# Side-chain substitutions in a nanobody designed against YqfC

The target was the sporulation protein YqfC from Halolactibacillus miurensis, possibly a single domain of it: MKPSMSKLTEMTQLINQVNINLVGDHLMVISRYEQLLMLSQSQIKVQLQHKYVTIHGEDLVVNILTVERLEVTGTIEAIRFEGR

The starting binder was a 120-residue nanobody (VHH): QVQLQESGGGLVQPGGSLRLSCAASGSISEILLAGWYRQAPGKQREQVATIDFLDRPNYADSVKGRFTISRDNAKNTVYLQMNSLKPEDTAVYYCNALYRGRGGRLSASWGQGTQVTVSS

Predicted starting complex, target first:
């Protein structure tokens, strides 16, 4: 069954969503995010298209921040998606 | 090592205005994210306003329309213009910056804080 135009739009949106890659619990690489909003050693908040993600942890350090890539090291304890 | 120094706090009546400054000293090639956080007695420190390396501001809902963040890259200084101040804005205000140092590595620093008191 071929997807409809509405299905193609949904699939395209899913493919282009934020990508979060965890390597264990000490390295996180985030791409396709919109904006880094705040950081501390215990929390990092990132704007996505329709919501925020808050990374909770300890000794969090931002090693890379470009328009395409955000790299965080430290002890990552939780990732919480919240409303805008 | 980079040091951040806040200034501009004080006592003001409700409805008044203050302008906070955060000056960075040391070797900085770029500020990637800077902002203001506040902590009232008995409360957790909360974000007030941040501004990123593309000059995009983000504000807490409680201050939108009243506070404006800006920066002067030539002076490595970040500002918070606070208008229509309310007693609920009373707190110690801290500056935080994520910056790139001489070696190209990213680091973050906090200031020591400046008191803002809004009272009759």
């Amino acid at each position: 069954m071929k997807p409809s135009m509405s299905k193609l739009t949904e699939m395209t949106q899913l493919i282009n969503q934020v990508n979060i890659n965890l390597v264990g619990d000490h390295l996180m690489v985030i791409s396709r995010y919109e904006q880094l909003l705040m950081l501390s050693q215990s929390q990092i908040k990132v704007q996505l298209q329709h919501k925020y993600v808050t990374i909770h942890g300890e000794d969090l350090v931002v090693n890379i921040l470009t328009v395409e890539r955000l790299e965080v090291t430290g002890t990552i304890e939780a990732i919480r998606f919240e409303g805008r | 090592q980079v040091q951040l120094q806040e200034s501009g706090g004080g006592l003001v009546q409700p409805g008044g205005s203050l302008r906070l400054s955060c000056a960075a000293s040391g070797s900085i090639s770029e500020i990637l994210l800077a902002g203001w956080y506040r902590q009232a007695p008995g409360k957790q420190r909360e974000q007030v306003a941040t501004i990123d390396f593309l000059d995009r501001p983000n504000y807490a809902d409680s201050v939108k329309g009243r506070f404006t963040i800006s920066r002067d890259n030539a002076k490595n200084t970040v500002y918070l213009q606070m208008n229509s101040l309310k007693p609920e804005d009373t707190a110690v205000y801290y500056c935080n910056a994520l910056y790139r140092g001489r070696g190209g590595r990213l680091s973050a620093s906090w200031g020591q804080g400046t008191q803002v008191t809004v009272s009759s």

The site consisted mainly of two stretches of target strand, Glu34 to Leu39 and Val62 to Thr66, with the loop residues Ser40, Gln41, Val67 and Arg84 nearby. Both stretches carried plenty of hydrophobic side chains, and the nanobody met them with all three CDR loops and part of its framework. Residues are numbered sequentially along each chain, not by an antibody scheme.

Every structure and every shift in binding described here was computed, and none was checked by experiment. Each variant made one substitution in the best binder up to that point, called the working design, and was compared with it.

## 1. Phenylalanine in place of Leu33

With phenylalanine in place of Leu33 in CDR1, the predicted affinity for the target was higher. The leucine had rested against target Leu36, Met38 and Leu39, and the ring kept those neighbors while also reaching Leu37. Broader coverage of this hydrophobic strand plausibly helped in this setting, although binder Leu32 eased away from target Leu65 and binder Asp52 from target Gln35. This variant became the working design.

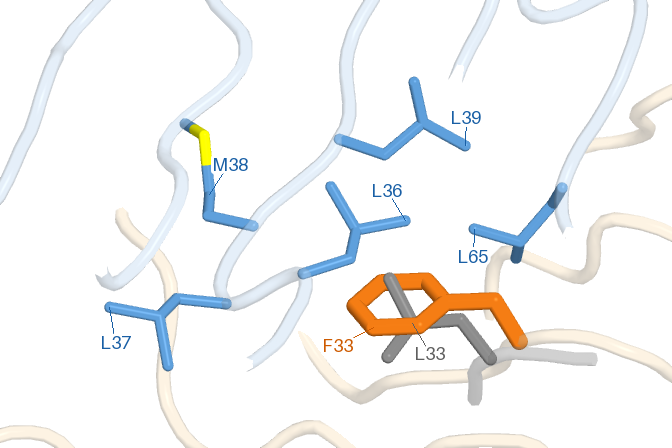
Binder position 33, with the old leucine in gray, the new phenylalanine in orange, and target Leu36, Leu37, Met38, Leu39 and Leu65 in blue. The close-ups each come from a single predicted structure, whose polar contacts are dashed; the discussion ignores those that don't recur across predictions.

## 2. Threonine in place of Pro57

The variant with threonine in place of Pro57 in CDR2 had a modelled grip no tighter or looser than before. Proline had only grazed target Gln35. Threonine made a hydrogen bond to it through its backbone, but neighboring binder Arg56 lost its own backbone bond to the same residue. One bond seems to have been traded for another, and the proline stayed.

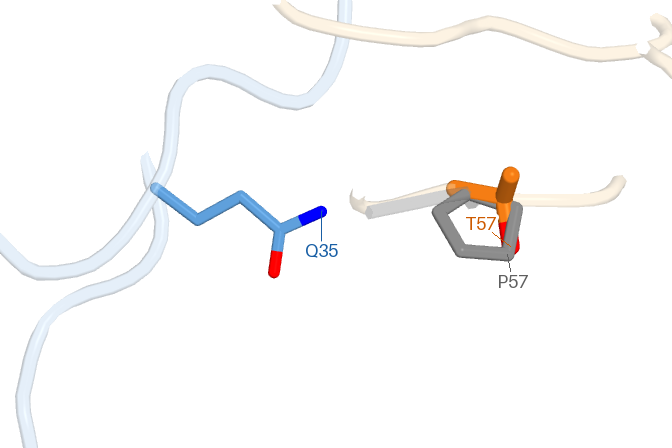
Threonine in place of binder Pro57, beside target Gln35.

## 3. Histidine in place of Leu98

The interface computed for histidine in place of Leu98 in CDR3 was much worse than that of the working design. Leucine had bridged the two target stretches, touching Leu39 on one and Val62 and Leu65 on the other. Histidine kept only Leu39. Elsewhere, binder Tyr37 lost its hydrogen bond to the target Leu39 backbone and binder Thr50 its nonpolar contact with target Leu37, while binder Gln47 gained a bond to the Leu37 backbone. A flat, polar ring was probably a poor match for a space lined with aliphatic groups, and it was not kept.

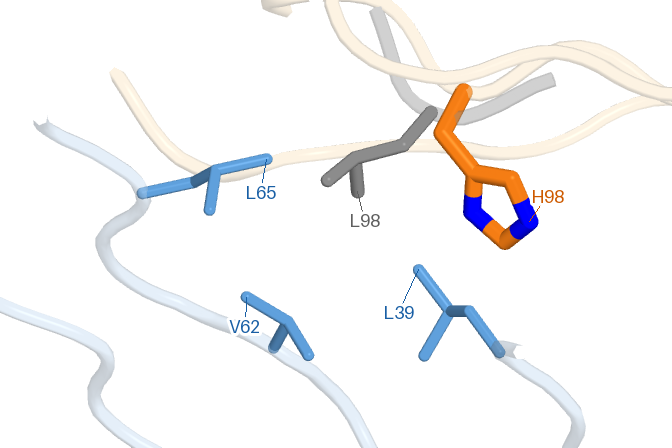
Histidine in place of binder Leu98, with target Leu39, Val62 and Leu65.

## 4. Glycine in place of Leu106

When glycine was put in place of Leu106 in CDR3, predicted affinity fell sharply. The leucine had lain along target Val62, Asn63 and Ile64. Glycine offered only a backbone-to-backbone hydrogen bond with Asn63, and binder Arg105 picked up a salt bridge with target Glu71. These polar gains apparently could not replace a well-fitted hydrophobic side chain, and glycine may also have made the loop floppier. Leu106 remained.

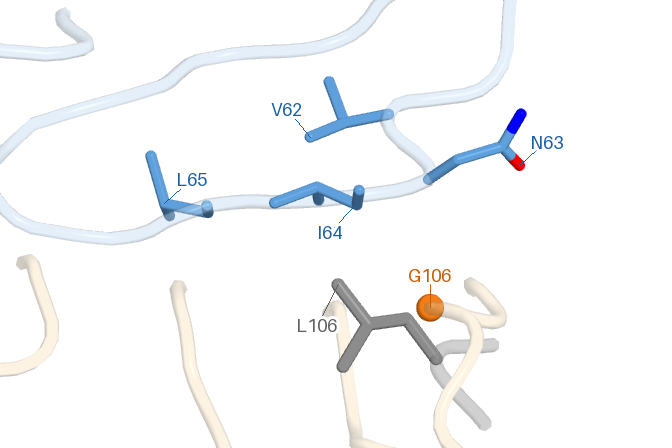
Glycine in place of binder Leu106, with target Val62, Asn63, Ile64 and Leu65.

## 5. Methionine in place of Leu54

With methionine in place of Leu54 in CDR2, computed binding was essentially unaltered. Both side chains only brushed target Val67. Exchanging similarly sized hydrophobic residues at the rim of an interface often changes little, and the working design kept its leucine.

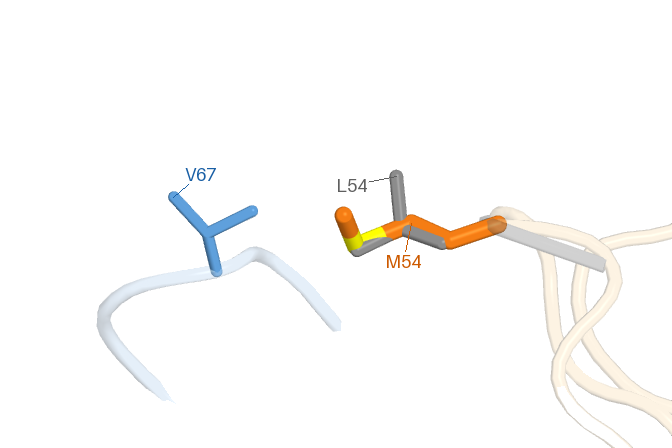
Methionine in place of binder Leu54, near target Val67.

## 6. Valine in place of Leu98

After valine went in place of Leu98, the predicted affinity was far lower. Like histidine, valine touched target Leu39 but missed Val62 and Leu65. The surroundings shifted as well: binder Phe33 lost target Leu39, and binder Tyr37 moved its hydrogen bond from the target Leu39 backbone to that of Leu37, where binder Thr50 lost its bond. Binder Asp52 gained contact with target Gln35, and binder Ala108 with Leu39.

Valine is hydrophobic but a carbon shorter than leucine, so the position seemed to need reach as well as nonpolar character. The substitution was dropped.

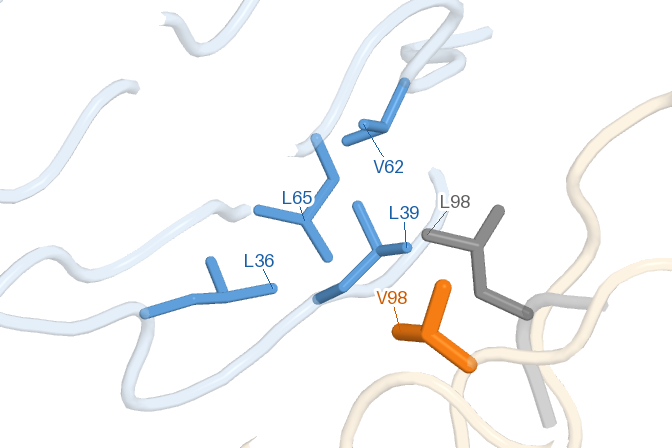
Valine in place of binder Leu98, with target Leu36, Leu39, Val62 and Leu65.

## 7. Aspartate in place of Leu98

The variant with aspartate in place of Leu98 was predicted to grip the target far more loosely. Its placement on the target was too uncertain for any new contacts to be described. Aspartate branches much as leucine does, but burying its charge among target Leu39, Val62 and Leu65 would mean giving up water with little in return. That was the likely difficulty, and Leu98 stayed.

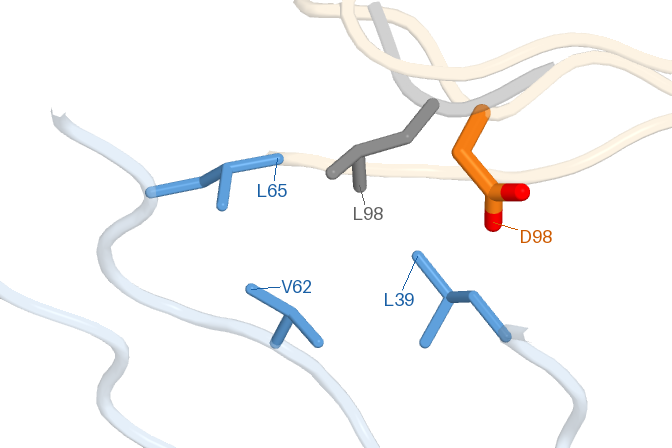
Aspartate in place of binder Leu98, with target Leu39, Val62 and Leu65.

## 8. Proline in place of Leu106

For proline in place of Leu106, the modelled interface was worse than the working design's. Proline held on to target Asn63 but let go of Val62 and Ile64. Its compact ring folds back onto the backbone, so it presumably could not cover the strand as leucine had. It was not carried forward.

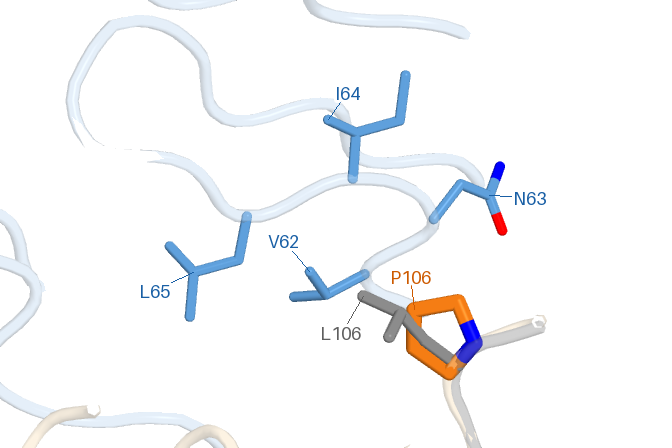
Proline in place of binder Leu106, with target Val62, Asn63, Ile64 and Leu65.

## 9. Tyrosine in place of Asn96

When tyrosine was put in place of Asn96 at the base of CDR3, predicted affinity held about level. Asparagine had hardly reached target Leu39, whereas tyrosine leaned on Leu39 and Ser40. Binder Asn58 also gained a hydrogen bond to the target Leu37 backbone. The contacts did not explain why these additions brought no benefit, and Asn96 was retained.

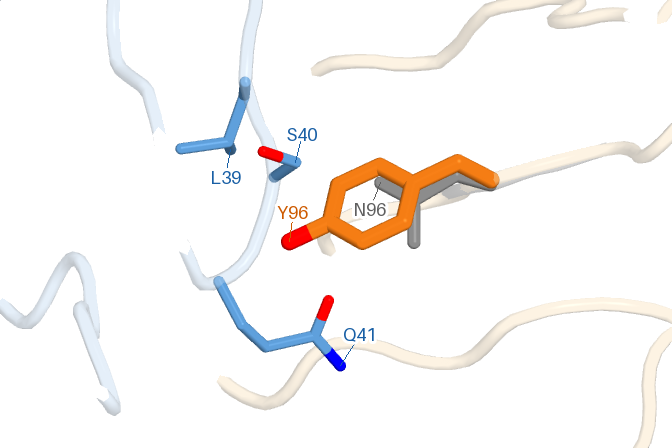
Tyrosine in place of binder Asn96, with target Leu39, Ser40 and Gln41.

## 10. Phenylalanine in place of Leu32

With phenylalanine in place of Leu32 in CDR1, predicted binding was reduced. Old and new side chains alike made only glancing contact with target Leu65, so the interface offered no clear explanation. The ring may have sat less comfortably within the binder's own loops. The leucine was kept.

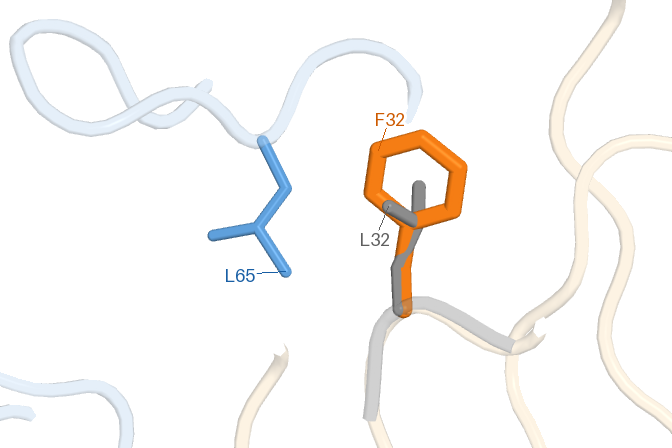
Phenylalanine in place of binder Leu32, near target Leu65.

## 11. Alanine in place of Asp52

After alanine went in place of Asp52 in CDR2, the computed affinity was much lower. Neither residue did more than skim target Gln35, but other contacts moved. Binder Phe33 lost target Met38, binder Thr50 lost its hydrogen bond to the target Leu37 backbone, and binder Tyr37 switched its bond from the Leu39 backbone to that of Leu37. Binder Leu32 regained target Leu65.

Aspartates often brace loops through internal hydrogen bonds, so Asp52 may have been holding its neighbors in position. It stayed in the working design.

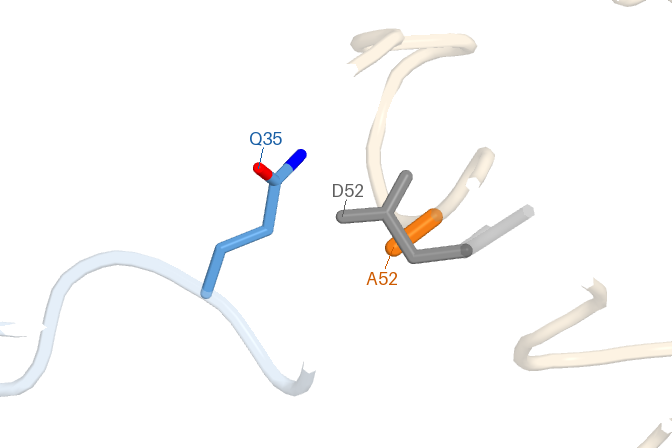
Alanine in place of binder Asp52, near target Gln35.

## 12. Leucine in place of Ala108

The variant with leucine in place of Ala108 in CDR3 had a tighter predicted grip than before. Alanine had made no consistent contact with the target. Leucine reached target Leu39 and Ser40, and binder Asn96 gained a hydrogen bond to the Leu39 backbone.

The longer side chain probably extended the hydrophobic cover around Leu39. Tyrosine at binder position 96 had touched the same target residues without benefit, so the angle of approach or the accompanying hydrogen bond may have mattered. This variant, carrying Phe33 and Leu108, became the working design.

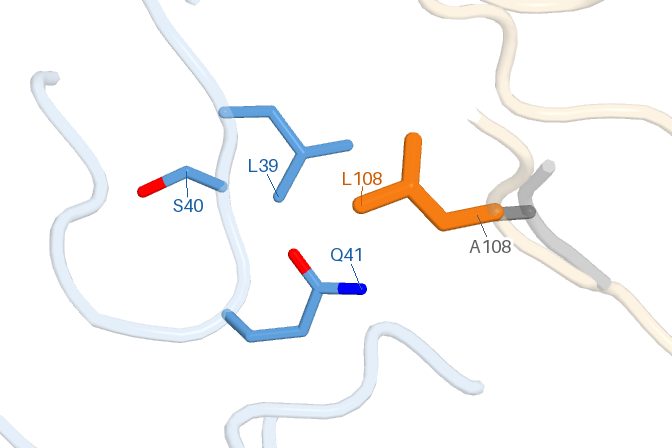
Leucine in place of binder Ala108, with target Leu39, Ser40 and Gln41.

## 13. Tryptophan in place of Leu106

The interface predicted for tryptophan in place of Leu106 was far worse than that of the working design. Tryptophan kept target Asn63 and Ile64, added Leu65 and hydrogen-bonded to the Asn63 backbone, but it lost Val62. Glycine and proline had lost Val62 too, which suggested that leucine's particular fit there counted for more than bulk or an extra hydrogen bond. Tryptophan was set aside.

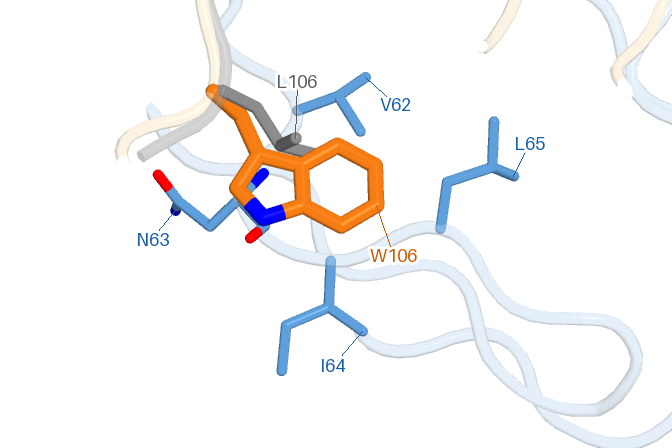
Tryptophan in place of binder Leu106, with target Val62, Asn63, Ile64 and Leu65.

## 14. Methionine in place of Phe53

When methionine was put in place of Phe53 in CDR2, the modelled affinity held. Methionine covered target Leu65, Thr66 and Val67 just as the ring had, and binder Leu54 settled against Val67. This patch did not appear to require an aromatic partner. With nothing gained, Phe53 remained.

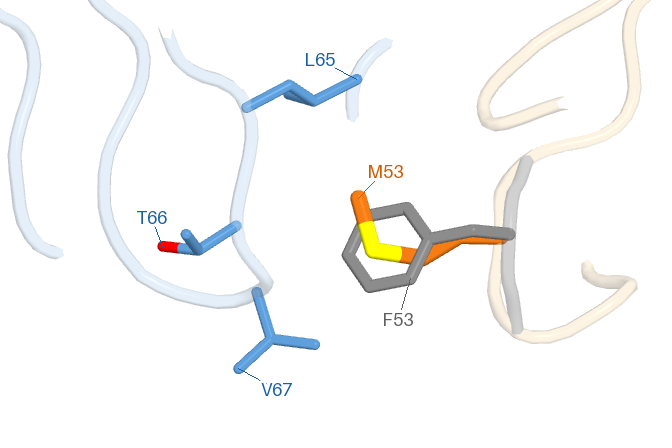
Methionine in place of binder Phe53, with target Leu65, Thr66 and Val67.

## 15. Leucine in place of Phe53

With leucine in place of Phe53, predicted binding was about the same. Leucine kept target Thr66 and Val67 but fell short of Leu65, while binder Leu54 again moved onto Val67, perhaps compensating. The position seemed tolerant of different sizeable hydrophobic side chains, and the working design was unchanged.

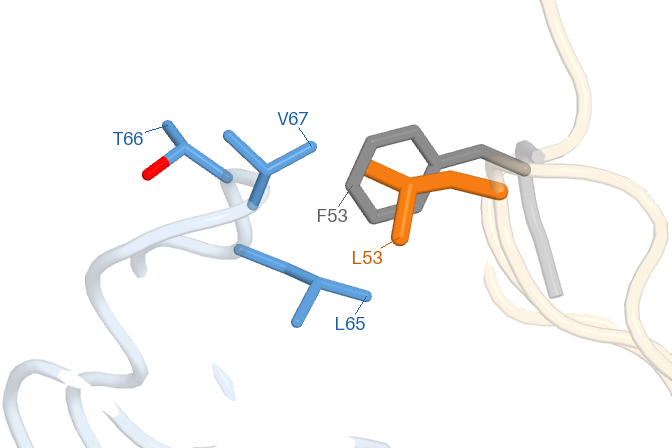
Leucine in place of binder Phe53, with target Leu65, Thr66 and Val67.

## 16. Valine in place of Pro57

After valine went in place of Pro57, the predicted affinity was roughly unchanged. In this working design the proline already had a backbone hydrogen bond to target Gln35, and valine preserved it. As with threonine, binder Arg56 lost its backbone bond to Gln35. The side chain at position 57 apparently mattered little, and proline was kept.

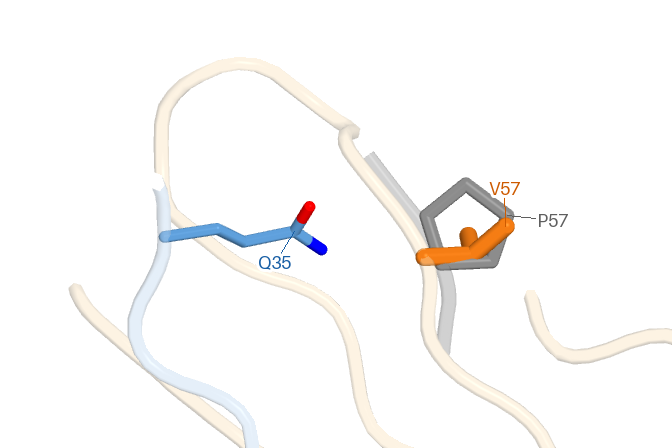
Valine in place of binder Pro57, beside target Gln35.

## 17. Leucine in place of Phe33

The variant with leucine in place of Phe33, restoring the original residue, had a computed grip about as tight as the working design's. Leucine touched target Leu36 and Met38 but gave up Leu37 and Leu39, and binder Gln47 gained a hydrogen bond to the target Leu37 backbone.

The ring's earlier advantage was therefore not evident in this background. One possible reason is that binder Leu108 now covered target Leu39, making the two substitutions partly redundant. The reversal offered no gain either, so Phe33 stayed.

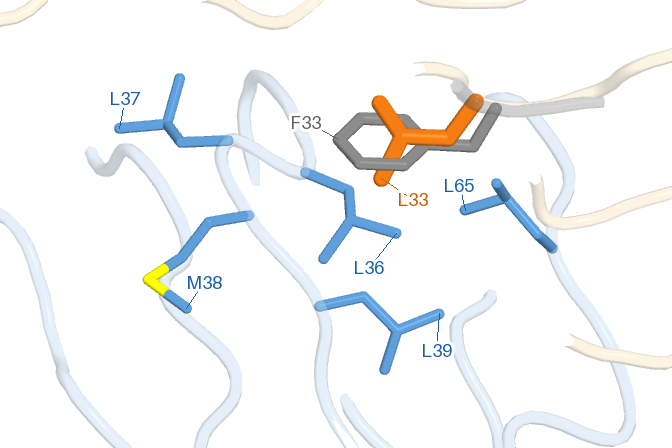
Leucine in place of binder Phe33, with target Leu36, Leu37, Met38, Leu39 and Leu65.

## 18. Tyrosine in place of Thr50

For tyrosine in place of Thr50 in CDR2, the predicted interface was worse than the working design's. Threonine had both nestled against target Leu37 and hydrogen-bonded to its backbone, and tyrosine kept only the nonpolar contact. Binder Tyr37 lost its bond to the target Leu39 backbone, and binder Asn58 lost touch with Leu37.

New hydrogen bonds, from binder Gln47 to the target Leu37 backbone and from binder Asp52 to target Gln35, did not appear to compensate. The ring was probably too large for a spot where a short side chain placed its hydroxyl right at the strand. Thr50 was retained.

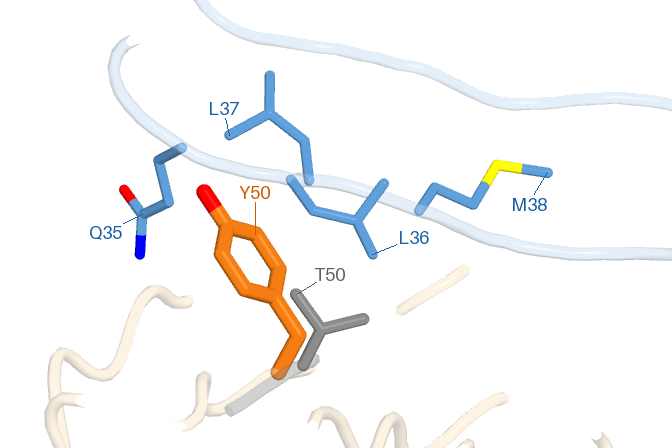
Tyrosine in place of binder Thr50, with target Gln35, Leu36, Leu37 and Met38.

## 19. Tyrosine in place of Asn58

When tyrosine was put in place of Asn58 in CDR2, predicted affinity stayed about where it was. Both residues lay against target Leu37, and tyrosine added a hydrogen bond to target Lys45. A bond to a flexible lysine at the edge of a site competes with water and may be worth little. The substitution was not adopted.

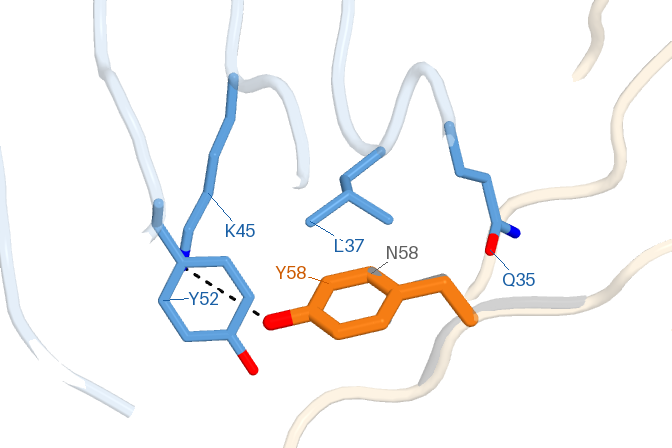
Tyrosine in place of binder Asn58, with target Gln35, Leu37, Lys45 and Tyr52.

## The resulting design

The best design overall was variant 12, with phenylalanine in place of Leu33 and leucine in place of Ala108. It was predicted to bind far better than the starting nanobody, and its interface was modelled with confidence.

Its sequence was: QVQLQESGGGLVQPGGSLRLSCAASGSISEILFAGWYRQAPGKQREQVATIDFLDRPNYADSVKGRFTISRDNAKNTVYLQMNSLKPEDTAVYYCNALYRGRGGRLSLSWGQGTQVTVSS

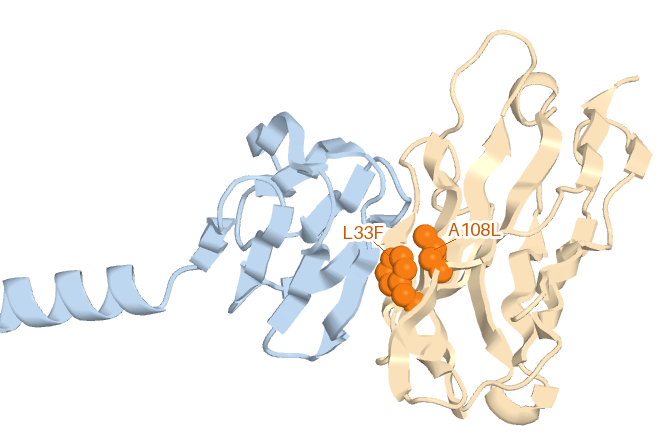
The whole final complex, with the target in pale blue, the binder in pale orange, and the side chains that differ from the start as orange spheres.

## What this target wants from a binder

The predictions favored aliphatic side chains of the right length around target Leu39 and Val62. Binder Leu98 spanned those residues, Leu106 lay along Val62 to Ile64, and Leu108 extended the cover over Leu39 and Ser40. Every replacement tried at 98 or 106 weakened predicted binding, which argues against shorter, polar or charged residues at 98, and against glycine, proline or tryptophan at 106.

Along the target strand from Leu36 to Leu39, the models favored a hydrophobic residue at binder position 33, with phenylalanine ahead of leucine only before Leu108 was present. They preferred a small, hydrogen-bonding threonine to tyrosine at 50, and in the final model binder Thr50, Tyr37 and Asn96 all bonded to that strand's backbone. They also favored keeping Asp52 over alanine and Leu32 over phenylalanine, despite the slight direct contact of each.

Binder position 53 accepted phenylalanine, methionine or leucine against target Thr66 and Val67, and the substitutions tried at 54, 57, 58 and 96 made little predicted difference. Other contacts were never tested by substitution, including binder Arg56 with target Glu34 and Gln35, binder Asp61 with target Arg84, and binder Trp110 with target Ser40 and Gln41. Overall, the predictions favored preserving and extending the close hydrophobic fit, and no added hydrogen bond or salt bridge made up for disturbing it.